Interviewer: The target is a cation transporter from Anaerovibrio, possibly a single domain of it: MKKNIKLDGLDCAVCAGKMEDGISKLEGVKSCKISYMSQRMIIDVEDGSYDTVMKSAKKIIHDLEPDVIING

The starting antibody Fv, numbered sequentially along its heavy (H:) and light (L:) chains, is: VH: QVQLVESGGGVVQPGRSLRLSCAASGFTFSDYDMHWVRQTPDRGLEWVAIINFDGSRKFYADSVKGRFTISRDNYKNTLYLQMNSLRAEDTAVYFCARTLEAFTSLQLMYYWGQGTLVTVSS VL: DIQMTQSPSTLSASVGDRVTITCRASQSIDNYLAWYQQKPGKAPKLLIYKASTLQTGVPSRFSGSGSGTEFTLTISGLQPDDFVTYYCLQFASLYTFGQGTKVEIK

Designer: Every structure and binding effect here is inferred by computation rather than measured.

Interviewer: What happens with L:Tyr32 to Phe and L:Ala92 to Phe?

Designer: Predicted affinity falls sharply against the starting design, our reference. Both new rings touch target Val14, but position 32 loses target Ala13, and heavy-chain hydrogen bonds around target Met37 and Ser38 rearrange. Either mutation could be responsible.

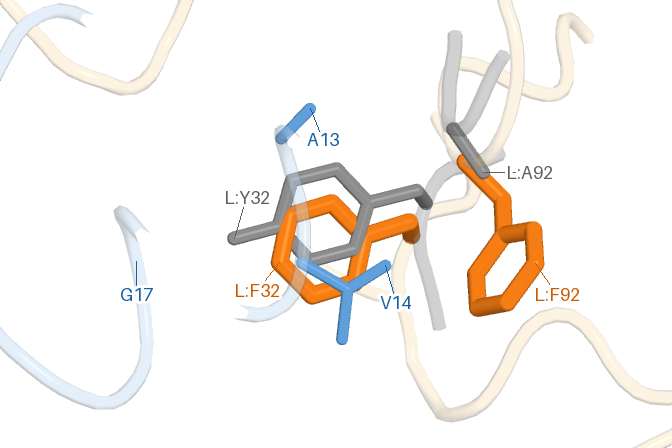
L:Tyr32 to Phe and L:Ala92 to Phe, with old side chains gray, new ones orange, and target Ala13, Val14 and Gly17 blue. Throughout, dashed lines are the polar contacts of just the one model drawn; a bond that most other predictions lack is treated as absent in the text.

Interviewer: And H:Arg57 to Phe with L:Tyr32 to Val?

Designer: This mutant is predicted to bind far more weakly, and cannot be placed reliably on the target. H:Arg57 forms a salt bridge with target Asp11 and a hydrogen bond to the backbone of target Met37. A phenyl ring can supply neither.

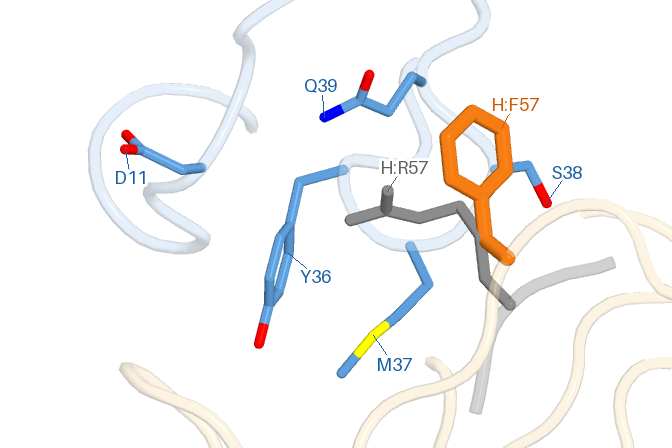
H:Arg57 to Phe, near target Asp11, Met37, Ser38 and Gln39.

Interviewer: What about H:Arg57 to Lys, H:Ser105 to Val and L:Ala92 to Val?

Designer: Predicted affinity drops steeply, with no trustworthy structure to explain it. Valine lacks the hydroxyl through which H:Ser105 bonds to target Glu20, though that is only one possible cause.

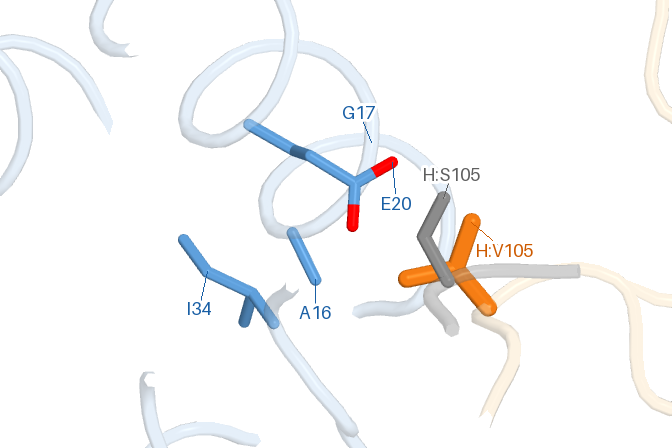
H:Ser105 to Val, beside target Ala16, Glu20 and Ile34.

Interviewer: How do H:Phe103 to Gly, L:Gln55 to His and L:Ala92 to Tyr fare?

Designer: Much weaker binding is predicted, and the new contacts are uncertain. In CDR-H3, H:Phe103 lies across target Lys33, Ile34, Ser35, Arg40 and Ile42. Glycine would plausibly leave that surface uncovered and loosen the loop.

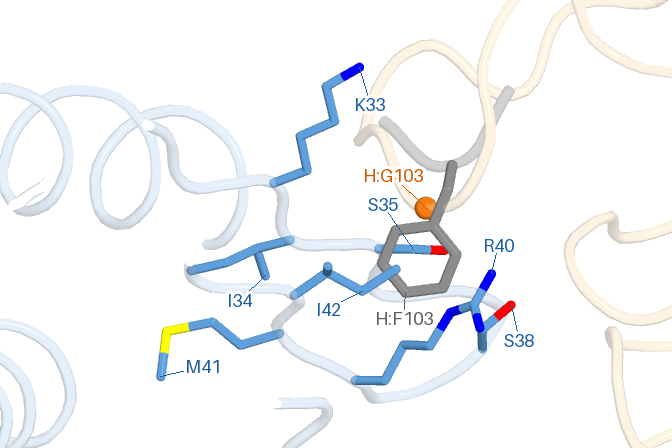
H:Phe103 to Gly, with target Lys33, Ser35, Arg40 and Ile42.

Interviewer: What comes of H:Ser105 to Trp, L:Tyr32 to Lys and L:Phe91 to Leu?

Designer: Predicted affinity falls a long way. Tryptophan still bonds to target Glu20 and Ile34, and position 91 still grazes target Ala13. However, L:Lys32 loses that alanine, and the salt bridge from L:Asp30 to target Lys18 disappears, perhaps disturbed by the added positive charge.

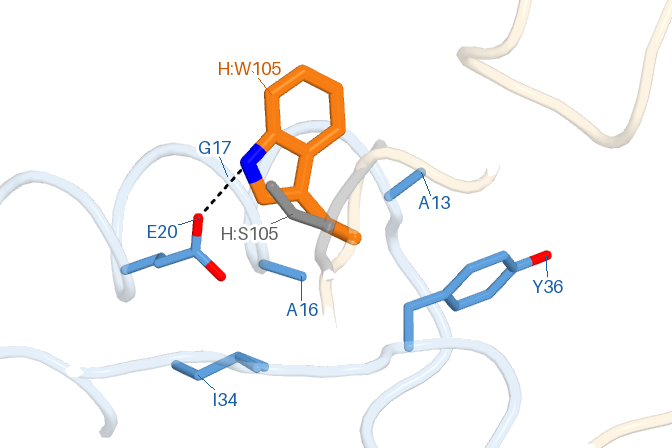
H:Ser105 to Trp, among target Ala16, Gly17, Glu20 and Ile34.

Interviewer: And H:Asp33 to Tyr, H:Ile50 to Leu and L:Leu94 to Lys?

Designer: The mutant is predicted to bind much more weakly. All three original residues lie near target Met37, with H:Ile50 resting against it. Changing shape and charge there may spoil the fit, but the modelled complex is too uncertain to tell.

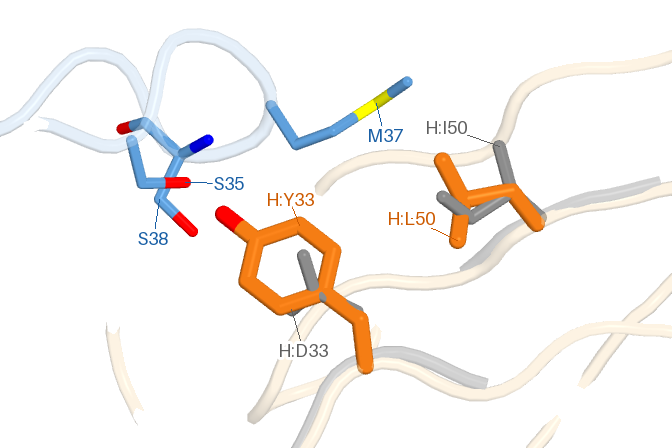
H:Asp33 to Tyr and H:Ile50 to Leu, overlaid on the reference's pose near target Ser35, Met37 and Ser38.

Interviewer: What about H:Phe53 to Leu with H:Leu108 to Ile?

Designer: Predicted affinity rises, so this mutant becomes the reference. Position 53 eases away from target Ser38, position 108 has no lasting target contact before or after, and H:Phe103 gains target Met41. These small shifts do not clearly explain the improvement.

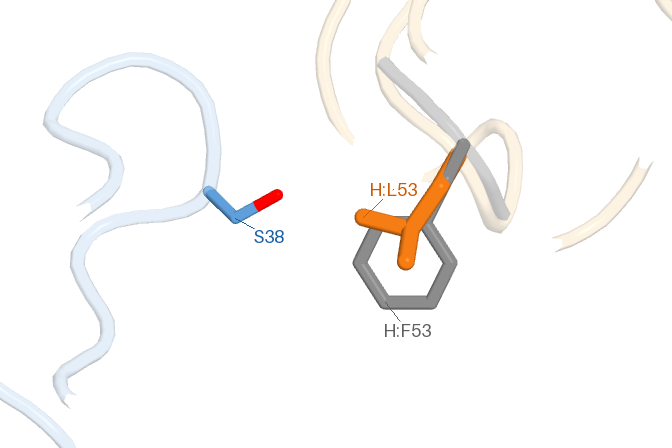
H:Phe53 to Leu, beside target Ser38.

Interviewer: How does H:Thr104 to Glu with L:Tyr95 to Arg compare?

Designer: There is a large fall in predicted affinity. Light contacts fade, from position 104 to target Glu20 and from position 95 to target Met37, while H:Asn52 and H:Arg57 lose interactions with target Ser38. The new charges may unsettle their neighbours.

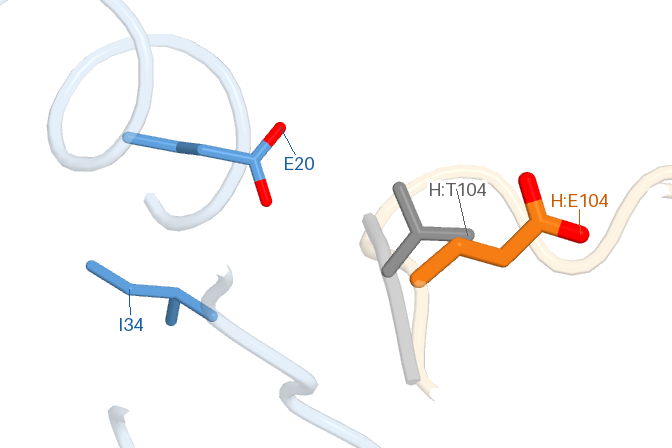
H:Thr104 to Glu, near target Glu20 and Ile34.

Interviewer: And H:Gln107 to Glu with L:Tyr95 to Phe?

Designer: This mutant is predicted to bind more tightly, and both mutations enter the reference. Position 107 trades a hydrogen bond to target Ser35 for contact with target Met37, and L:Phe95 settles against that methionine, which tyrosine only brushed. Better enclosure of this hydrophobic side chain may outweigh the loss of polar contacts, including one from H:Ser105 to target Glu20.

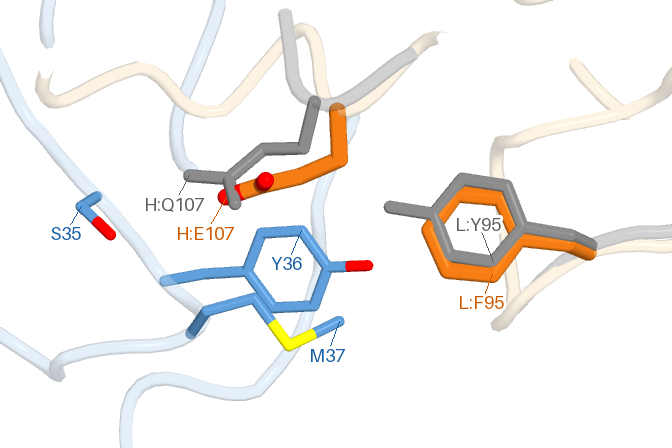
H:Gln107 to Glu and L:Tyr95 to Phe, with target Ser35, Tyr36 and Met37.

Interviewer: What follows from H:Leu53 to Phe, H:Phe103 to Glu and L:Asp30 to Asn?

Designer: Predicted affinity falls heavily, and no dependable binding arrangement emerges. Glutamate may be a poor substitute for a ring over target Ile34 and Ile42. Yet position 53 also reverts, and position 30, against target Val14, loses its charge.

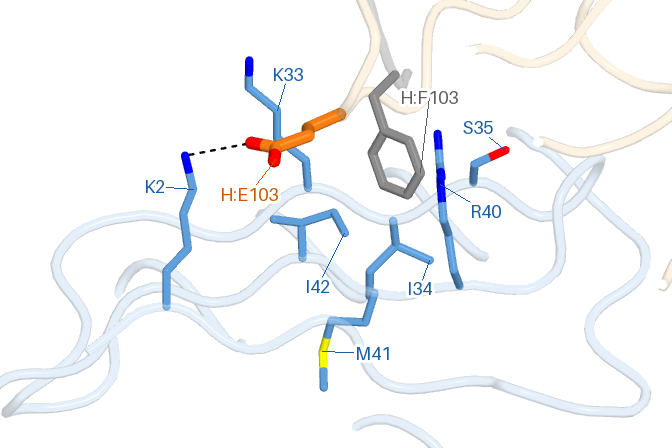
H:Phe103 to Glu, near target Lys33, Ile34, Arg40 and Ile42.

Interviewer: What about H:Leu53 to Ala and L:Ile29 to Val?

Designer: Predicted affinity is essentially unchanged, and the reference stays. Alanine gives up a faint contact with target Ser38, while position 29 remains at the fringe of target Val14. Both positions seem peripheral.

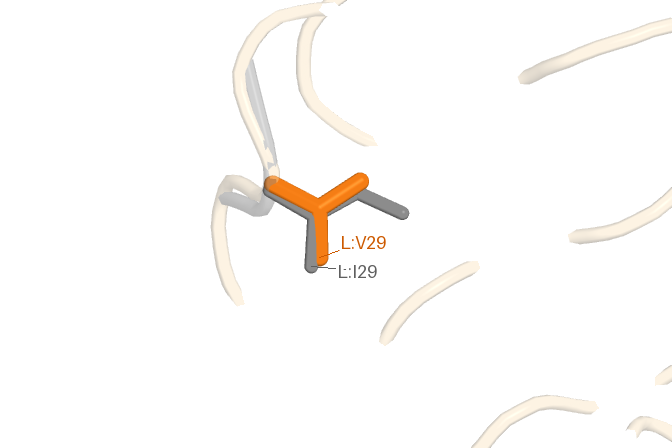
L:Ile29 to Val, with no target residue close enough to draw.

Interviewer: And H:Arg57 to Ser with H:Ser105 to Ala?

Designer: The pair is predicted to bind far more weakly. H:Ser57 still bonds to the backbone of target Met37 but no longer reaches target Ser38 and Gln39. H:Ala105 touches target Ala16 and keeps its backbone pairing with target Ile34. It loses the bonds that the reference's serine hydroxyl makes to the target backbone at Ile34 and Tyr36.

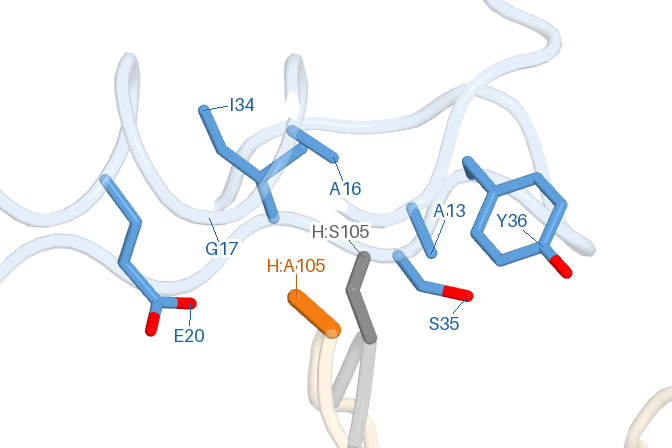
H:Ser105 to Ala, beside target Ala16, Ile34 and Tyr36.

Interviewer: How do H:Phe103 to His, H:Tyr110 to Asn and L:Tyr32 to Trp fare?

Designer: Predicted affinity rises, and all three join the reference. L:Trp32 gives up a hydrogen bond to the backbone of target Ala13, but covers that residue, Val14 and now Gly17 on the target helix. A broad ring may suit the flat patch that glycine leaves. H:His103 keeps only target Lys33 and Ile42, and position 110 stays out of steady contact.

Elsewhere, H:Asp33 gains target Met37 as L:Phe95 loses it, and H:Thr104 meets target Lys33 as H:Glu101 loses its salt bridge there. No single mutation can take the credit.

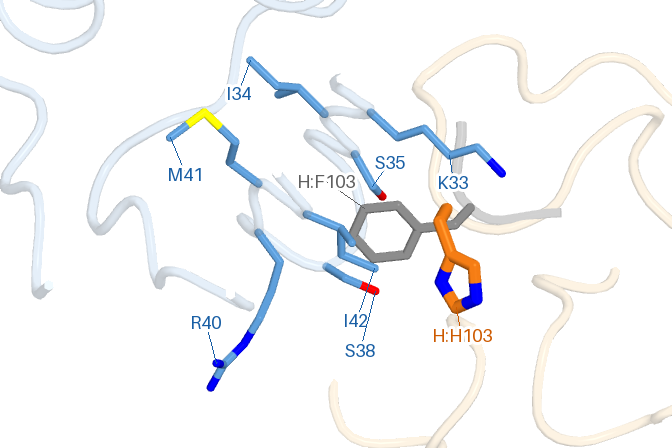
H:Phe103 to His, with target Lys33, Ser35, Arg40 and Ile42.

Interviewer: What happens with H:Asn52 to Phe and H:Leu53 to Phe?

Designer: Much weaker binding is predicted, without a reliable structure. H:Asn52 touches target Met37 and hydrogen-bonds to target Ser38. Phenylalanine cannot make that bond, and adjacent rings may crowd CDR-H2.

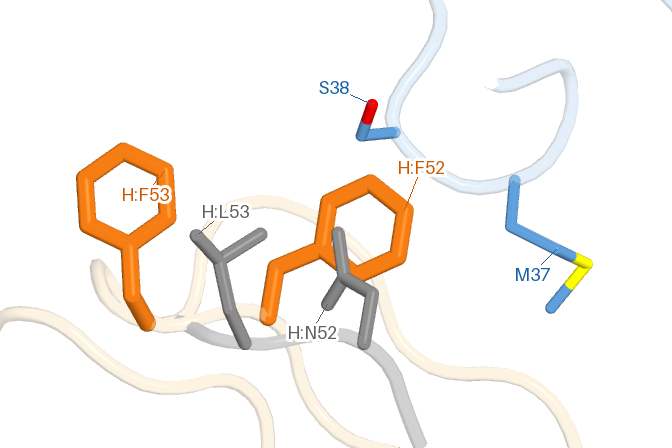
H:Asn52 to Phe and H:Leu53 to Phe, near target Met37 and Ser38.

Interviewer: And H:Ser105 to Gly with L:Ala92 to Val?

Designer: Predicted affinity falls sharply. Glycine retains the backbone pairing with target Ile34 but loses the hydroxyl's bonds and the contact with target Tyr36, again suggesting that serine matters. L:Val92 meets target Val14 while L:Asp30 loses it, so added bulk may contribute too.

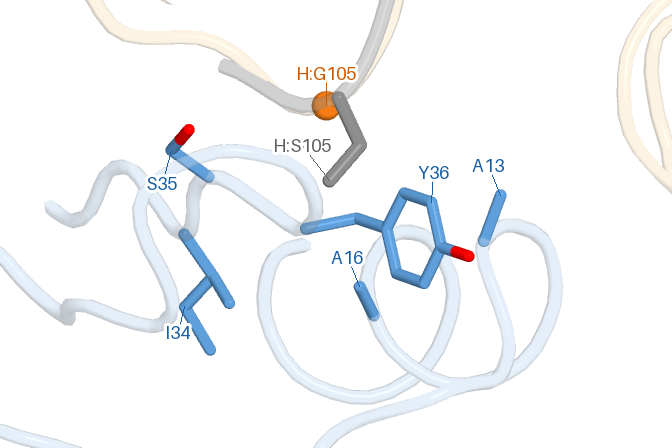
H:Ser105 to Gly, beside target Ile34, Ser35 and Tyr36.

Interviewer: Which design is best overall?

Designer: It combines H:Phe53 to Leu, H:Phe103 to His, H:Gln107 to Glu, H:Leu108 to Ile, H:Tyr110 to Asn, L:Tyr32 to Trp and L:Tyr95 to Phe. With a confidently modelled interface, it is predicted to bind far more tightly than the start: VH: QVQLVESGGGVVQPGRSLRLSCAASGFTFSDYDMHWVRQTPDRGLEWVAIINLDGSRKFYADSVKGRFTISRDNYKNTLYLQMNSLRAEDTAVYFCARTLEAHTSLEIMNYWGQGTLVTVSS VL: DIQMTQSPSTLSASVGDRVTITCRASQSIDNWLAWYQQKPGKAPKLLIYKASTLQTGVPSRFSGSGSGTEFTLTISGLQPDDFVTYYCLQFASLFTFGQGTKVEIK

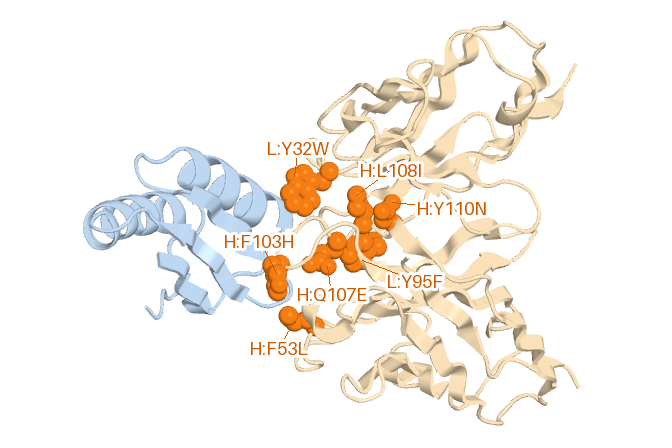
The final complex, with the target pale blue, the binder pale orange and the changed side chains as orange spheres.

Interviewer: What does this target want from a binder?

Designer: The predictions favor surrounding target Met37, here with H:Asp33, H:Ile50, H:Asn52, H:Phe59 and H:Glu107. They favor hydrogen bonds to that target loop from compact H:Asn52 and long H:Arg57, and a small hydroxyl at H:Ser105 to engage the target backbone. Rings appear to suit two surfaces: histidine or phenylalanine at H:103 over the target strands, and L:Trp32 over the helix, where acidic L:Asp30 pairs with target Lys18.

Because the mutations come in groups, individual warnings are tentative. Still, the predictions argue against replacing H:Asn52, H:Arg57 or H:Ser105, removing the rings at H:103 or L:32, enlarging L:Ala92, or adding positive charge at L:94 or L:95 beside target Met37.